# Side-chain changes in a minibinder against a Cryptosporidium Rpp14/Pop5 family protein

The target is an Rpp14/Pop5 family protein from Cryptosporidium.

Target sequence: MRRKSRWFLISIPKDTHATESQFREIFSKTMNDLFGVVSYLYTIKIIYLSVKFGYMIINCNREISNYVRLCTALASVSEEEKIPCRVVHCSGTLCSIQKVLTDILVNERILSDE

Starting binder sequence: MSKEELKRLRYKIINAPPNLGFYKQVFKDVKELIEDEDSELLETILKLVKLFIEEIEEEEEEN

Modelled complex:
Amino acid sequence: MRRKSRWFLISIPKDTHATESQFREIFSKTMNDLFGVVSYLYTIKIIYLSVKFGYMIINCNREISNYVRLCTALASVSEEEKIPCRVVHCSGTLCSIQKVLTDILVNERILSDE
Amino acid sequence: MSKEELKRLRYKIINAPPNLGFYKQVFKDVKELIEDEDSELLETILKLVKLFIEEIEEEEEEN
């Protein structure tokens, strides 16, 4: 039986020095703070990260989607590493996320010509 | 790329049916465009298309 997934499109600040491992560390620390050793049962995957365009795509189990939103919010207000992140779109399919991001990037490119 | 070309590319991708054959053709079309201009945007779009192709292929192998 396949487990249901959730996909998140998250905006991040452009020109940040943040790396995939830094985001992974923030999410891991937050999940460990909330659940202790039980956090091992939950998988959060960073599928795509672009600091240049300012977007990240995350995949997780459907049952922890609210905690991904919490992790994103806490990354914005962390005293140690403040990274103002915002969930732009959440979907059960990667197809929807990919289309939304493509639309955003093309529109930004068109507007920048003006 | 011109505004018209960018709008046409967006339309093709947004309206693409979620099947492997169609997305493989979209991948090829975008890859050919990269050799001209706007390489960073087009490479990003190509990566996003590839990620979805990989997701479809993974699902088909499990079936």

All structures and binding outcomes here are computed predictions, and none has been measured experimentally.

Variant 1. For K7F, the predicted outcome is essentially no change in affinity. Lys7, in the binder's first helix, rests against target Ile110, and phenylalanine does the same. The hydrocarbon stem of lysine may already supply what this contact needs. The starting sequence remains the working design.

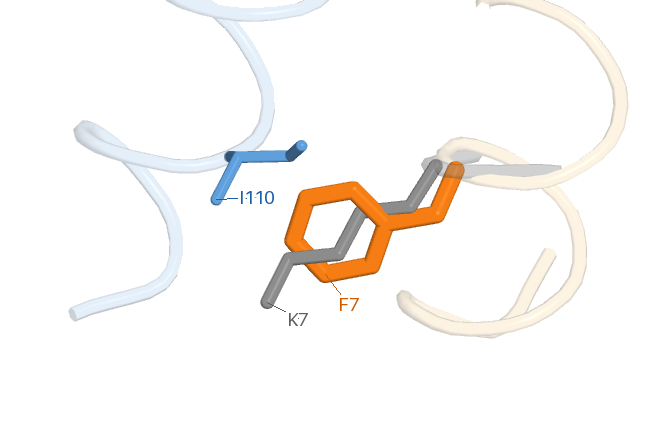
K7F beside target Ile110, with the old side chain in gray, the new one in orange and target residues in blue. The close-ups each come from a single predicted structure, whose polar contacts are dashed; the description keeps to bonds found in a majority of the models.

Variant 2. The A16Y change is predicted to compromise affinity. Ala16, in a binder loop, makes a backbone hydrogen bond to target Lys99, whereas the tyrosine variant cannot be placed reliably on the target. The loop may not accommodate a large ring, though there are no dependable contacts to confirm this. Ala16 stays.

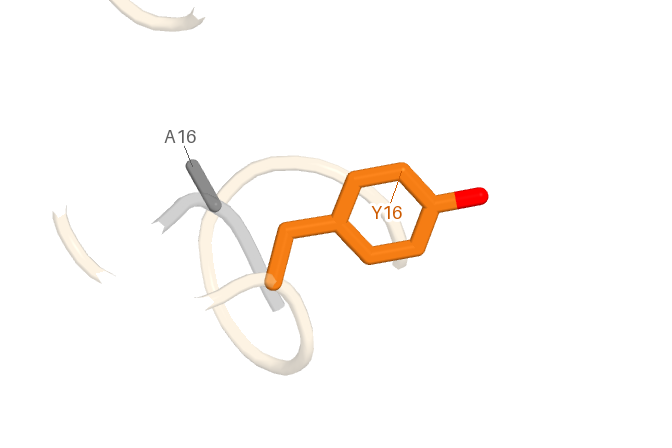
A16Y, with no target residue near enough to be drawn.

Variant 3. With F52H, computed affinity goes down. Phe52, in the binder's third helix, lies against target Leu94 and Cys95, and with histidine the bound arrangement becomes uncertain. A smaller, more polar ring is probably a poorer partner for this nonpolar patch, so Phe52 is kept.

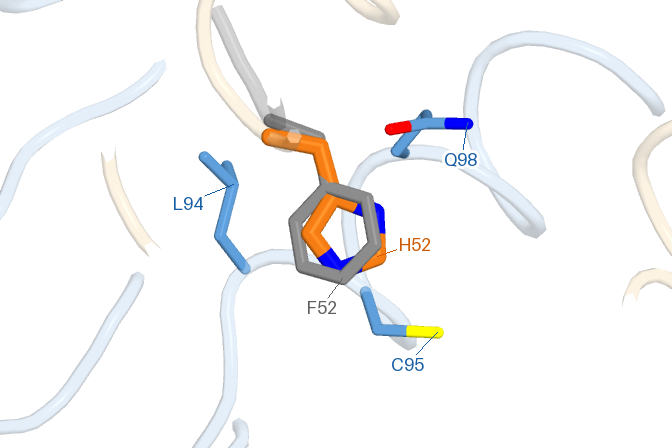
F52H with target Leu94, Cys95 and Gln98.

Variant 4. Compared with the working design, the binder carrying E55Q shows a predicted gain in affinity. Glu55, in the binder's third helix, contacts target Trp7 and Leu94, while glutamine keeps only Leu94. The benefit may come from removing a charge beside hydrophobic residues, since a neutral amide is easier to withdraw from water. E55Q is carried forward.

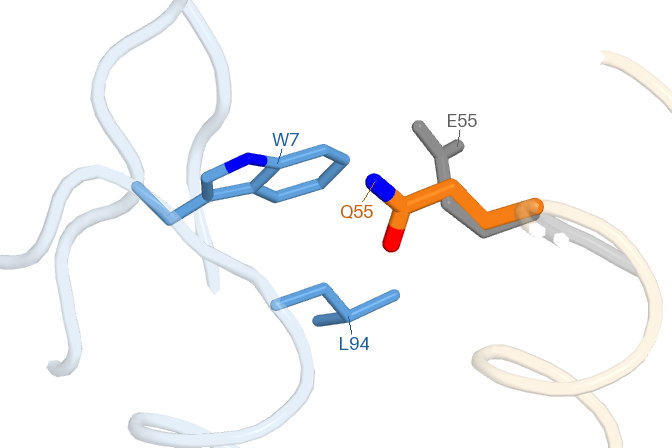
E55Q with target Trp7 and Leu94.

Variant 5. The R10K variant is predicted to perform better than the working design. From the binder's first helix, either side chain lies against target Asp103 and Val106, forms a salt bridge with Asp103 and hydrogen-bonds to Asn107. Elsewhere, binder Ile45 loses touch with target Thr102. These contacts do not explain the gain. R10K joins the working design.

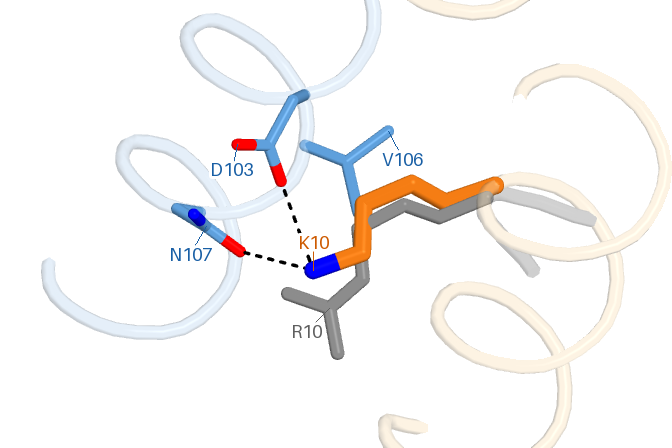
R10K with target Asp103, Val106 and Asn107.

Variant 6. After P18D, the binder is expected to bind much as before. Pro18, in a binder loop, only grazes target Cys95, as does aspartate. Binder Gln55 picks up a contact with target Trp7, to no evident benefit. Pro18 stays.

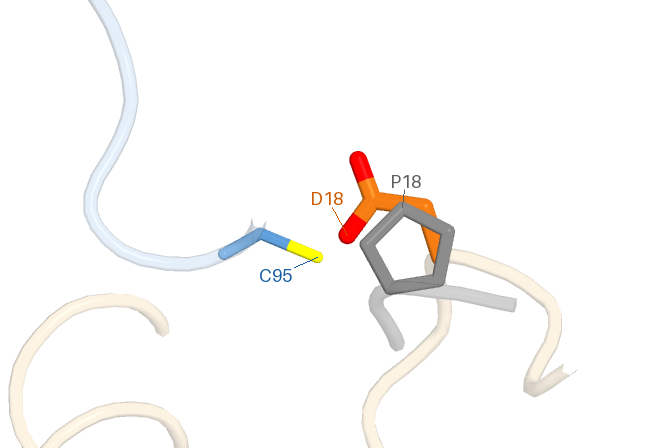
P18D beside target Cys95.

Variant 7. For P18A, the prediction is again about the same affinity. Alanine gives up the faint contact with target Cys95, and binder Leu48 loses its contact with target Tyr48. In this working design, position 18 seems to contribute little. The change is not kept.

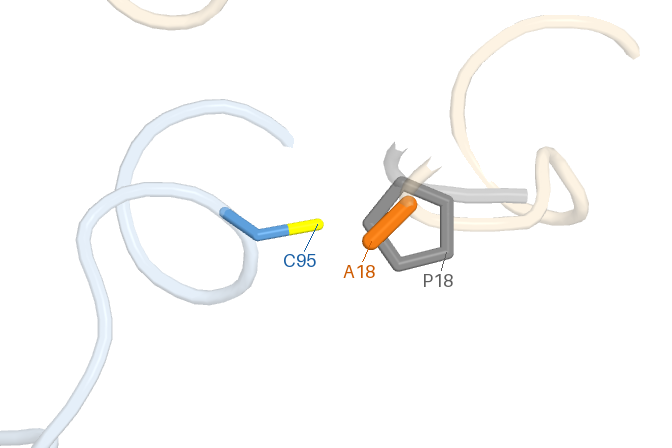
P18A beside target Cys95.

Variant 8. The Q55R change leaves predicted affinity about where it was. Arginine keeps the contact with target Leu94 and also reaches Trp7. Arginine often pairs well with aromatic rings, but the cost of bringing a charge back may offset that advantage. The binder keeps Gln55.

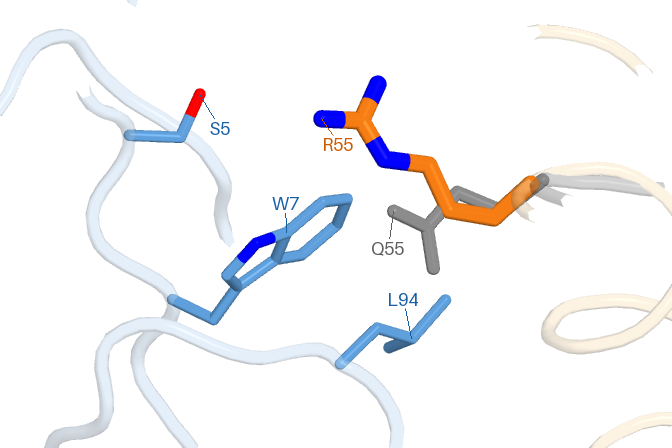
Q55R with target Ser5, Trp7 and Leu94.

Variant 9. With I14F, modelled affinity falls. Ile14, in the binder's first helix, makes a backbone hydrogen bond to target Lys99 and leans on Asp103. Phenylalanine preserves the bond but loses the Asp103 contact, suggesting that a flat ring fits less well than a compact, branched side chain. Binder Ile45 regains target Thr102 without making up the loss, and Ile14 stays.

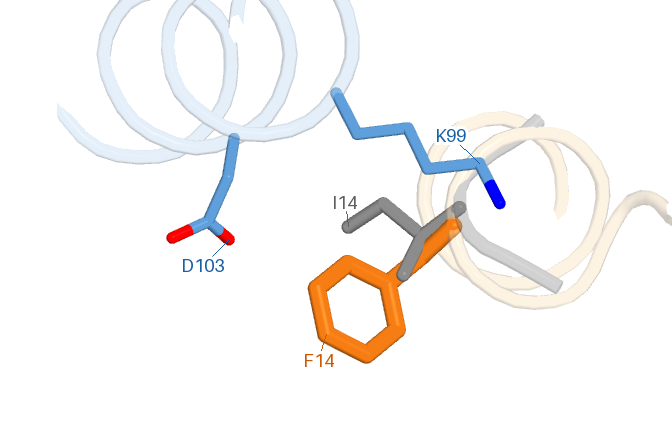
I14F with target Lys99 and Asp103.

Variant 10. Relative to the working design, the binder carrying L51K shows a large predicted loss of affinity. Leu51, in the binder's third helix, sits against target Ile47 and Tyr48, whereas lysine merely brushes target Ile47 and Leu94. Binder Lys47 also loses its contact with target Tyr48. The likely cause is a charge placed where the target offers a hydrophobic surface. Leu51 is retained.

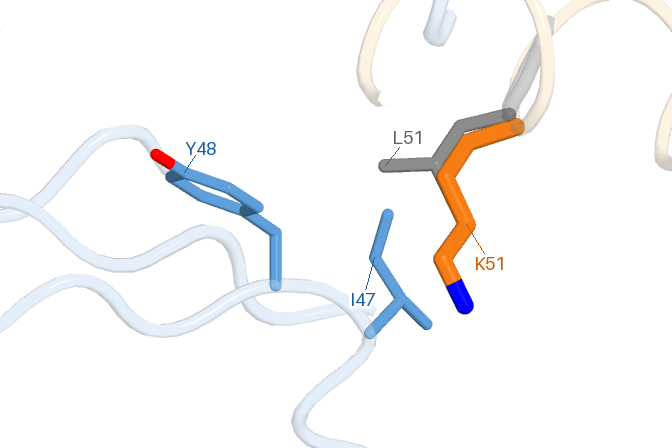
L51K with target Ile47 and Tyr48.

Variant 11. The L48M variant performs worse than the working design in the predictions. Leu48, in the binder's third helix, meets target Tyr48 and Leu101. Methionine keeps these and extends to target Ile57, but binder Leu51 parts from target Tyr48. The longer, more flexible chain may disturb neighbouring packing, so its extra reach does not pay. Leu48 stays.

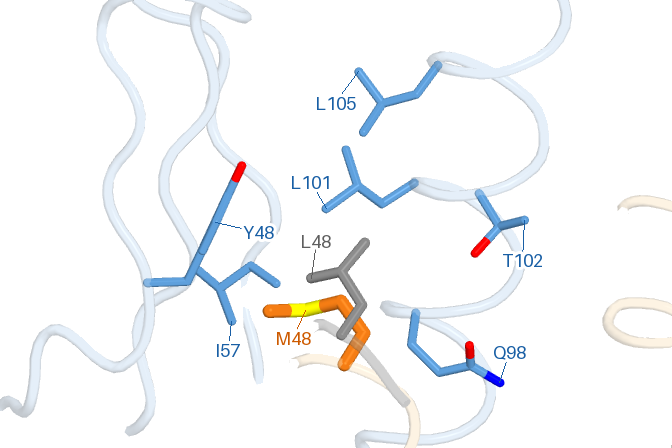
L48M among target Tyr48, Ile57, Gln98, Leu101, Thr102 and Leu105.

Variant 12. After Y23Q, the binder is expected to bind more tightly. Tyr23, in the binder's second helix, hydrogen-bonds to target Gln98, which glutamine hardly reaches. However, binder Pro18 now settles against target Cys95, and binder Gln55 against target Trp7. Removing the bulky ring may let the surrounding surfaces fit more closely, outweighing the lost bond. Y23Q is carried forward.

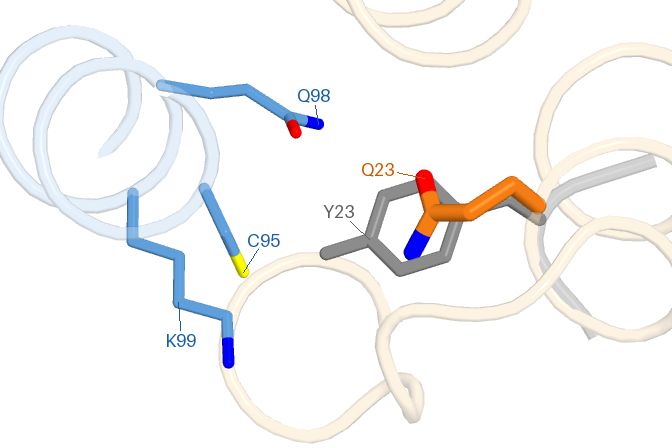
Y23Q with target Cys95, Gln98 and Lys99.

Variant 13. For M1P, the predicted outcome is a loss of affinity. Neither methionine nor proline at the binder's N-terminus makes a lasting contact with the target, so the contacts offer no explanation. Met1 is kept.

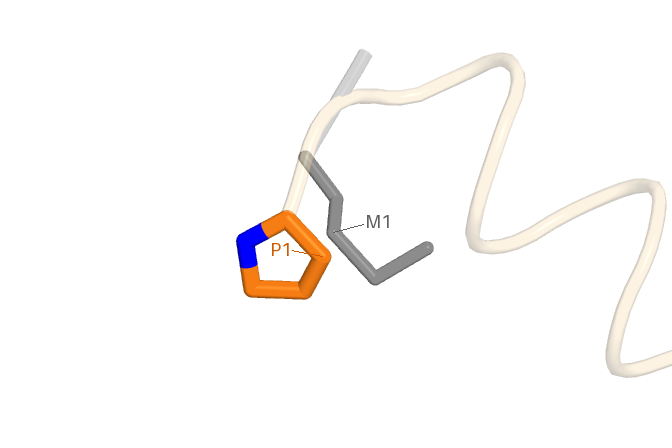
M1P, with no target residue near enough to be drawn.

Variant 14. The P18D change, now made in the working design that carries Y23Q, lowers predicted affinity. Binder Pro18 now rests on target Cys95, and aspartate does too. A charge that was tolerated when the loop only skimmed the target may be costly at closer range. The same change can thus fare differently as its surroundings shift. Pro18 stays.

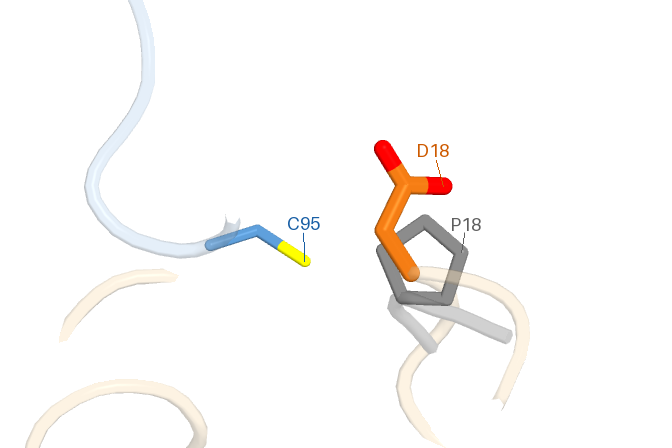
P18D next to target Cys95.

Variant 15. With I56L, computed affinity is roughly flat. Position 56 lies in the binder's third helix, and neither residue there engages the target consistently. An exchange of similar hydrophobic side chains plausibly matters little at such a site. Ile56 remains.

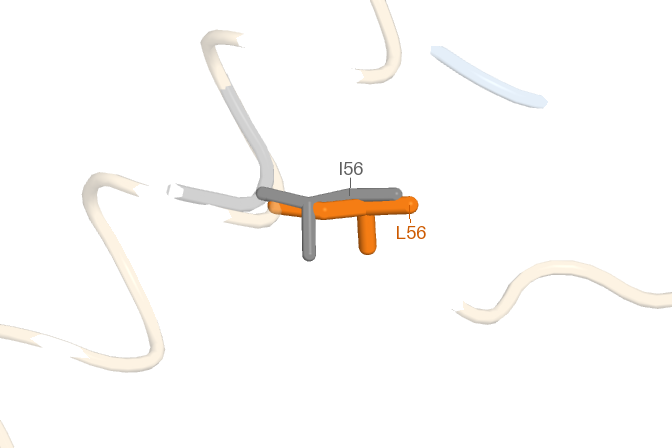
I56L, with no target residue near enough to be drawn.

Variant 16. Compared with the working design, the binder carrying L6I shows a large drop in predicted affinity. Leu6, in the binder's first helix, touches target Ile110, and isoleucine adds Val106 and Arg109. Binder Ile14 gains packing against target Lys99, and binder Asp38 a salt bridge with target Arg109. Meanwhile, binder Pro18 and Glu40 lose target Cys95 and Phe53, respectively. Isoleucine branches next to the backbone and favors helices less than leucine, so it may shift how the binder sits, though the contacts alone do not explain so large a loss. Leu6 is kept.

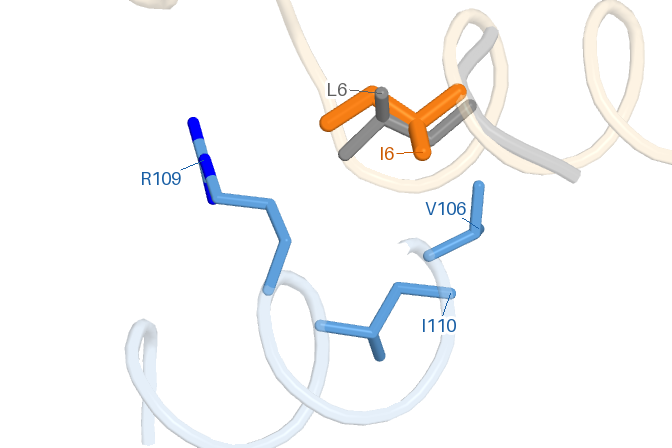
L6I with target Val106, Arg109 and Ile110.

Variant 17. The F52R variant is predicted to perform far worse than the working design. Binder Phe52 now covers target Leu94, Cys95 and Gln98, of which arginine keeps only Cys95. Binder Pro18 and Gln55 also lose target Cys95 and Trp7, respectively, and new contacts from binder Leu6 and Ile14 to target Arg109 and Lys99 do not compensate. As with histidine, the result suggests that this patch needs a nonpolar partner. Phe52 stays.

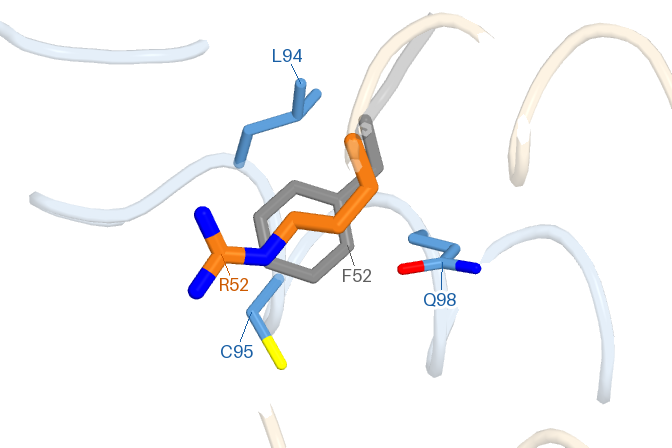
F52R with target Leu94, Cys95 and Gln98.

Variant 18. After T44A, the binder is expected to bind about as before. Thr44, in the binder's third helix, contacts target Phe53, and so does alanine, although binder Pro18 slips from target Cys95. The threonine hydroxyl appears dispensable, but removing it brings no advantage, and the change is not adopted.

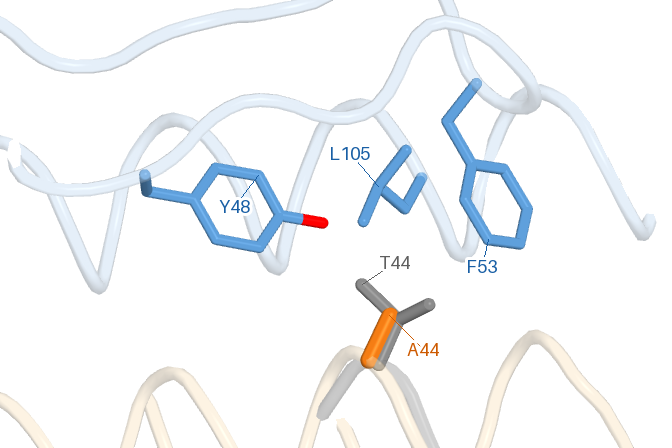
T44A with target Tyr48, Phe53 and Leu105.

The best design overall is R10K/Y23Q/E55Q. It is predicted to be far better than the starting binder, and its interface is modelled with confidence.

Final binder sequence: MSKEELKRLKYKIINAPPNLGFQKQVFKDVKELIEDEDSELLETILKLVKLFIEQIEEEEEEN

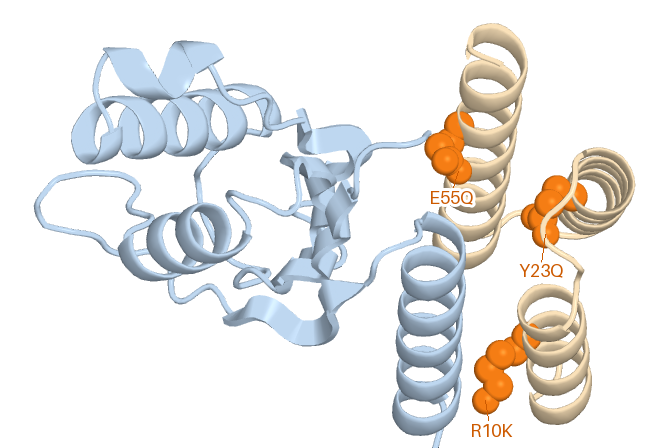
The final complex, with the target in pale blue, the binder in pale orange and the side chains changed by R10K/Y23Q/E55Q as orange spheres.

Against this target, the predictions favor an interface carried by the binder's first and third helices. The third helix does best with hydrophobic side chains at its centre: Leu48 against target Tyr48 and Leu101, Leu51 against target Tyr48, and Phe52 against target Leu94, Cys95 and Gln98. At binder position 55, beside target Trp7 and Leu94, glutamine is preferred to glutamate, and arginine does about as well as glutamine. A small residue suffices at binder position 44.

In the first helix, the predictions favor Leu6 against target Ile110, Ile14 beside target Lys99 and Asp103, and lysine over arginine at position 10 for the salt bridge to target Asp103. Elsewhere in the binder, they favor glutamine over tyrosine at 23, together with proline at 18.

The binder changes to avoid, by these predictions, are charged or polar residues at 51 and 52, aromatic rings at 14 and 16, proline at 1, and aspartate at 18 once Gln23 is present. Even the conservative L6I and L48M are disfavored, although each reaches more of the target, so the shape of a side chain appears to matter more than how much it touches.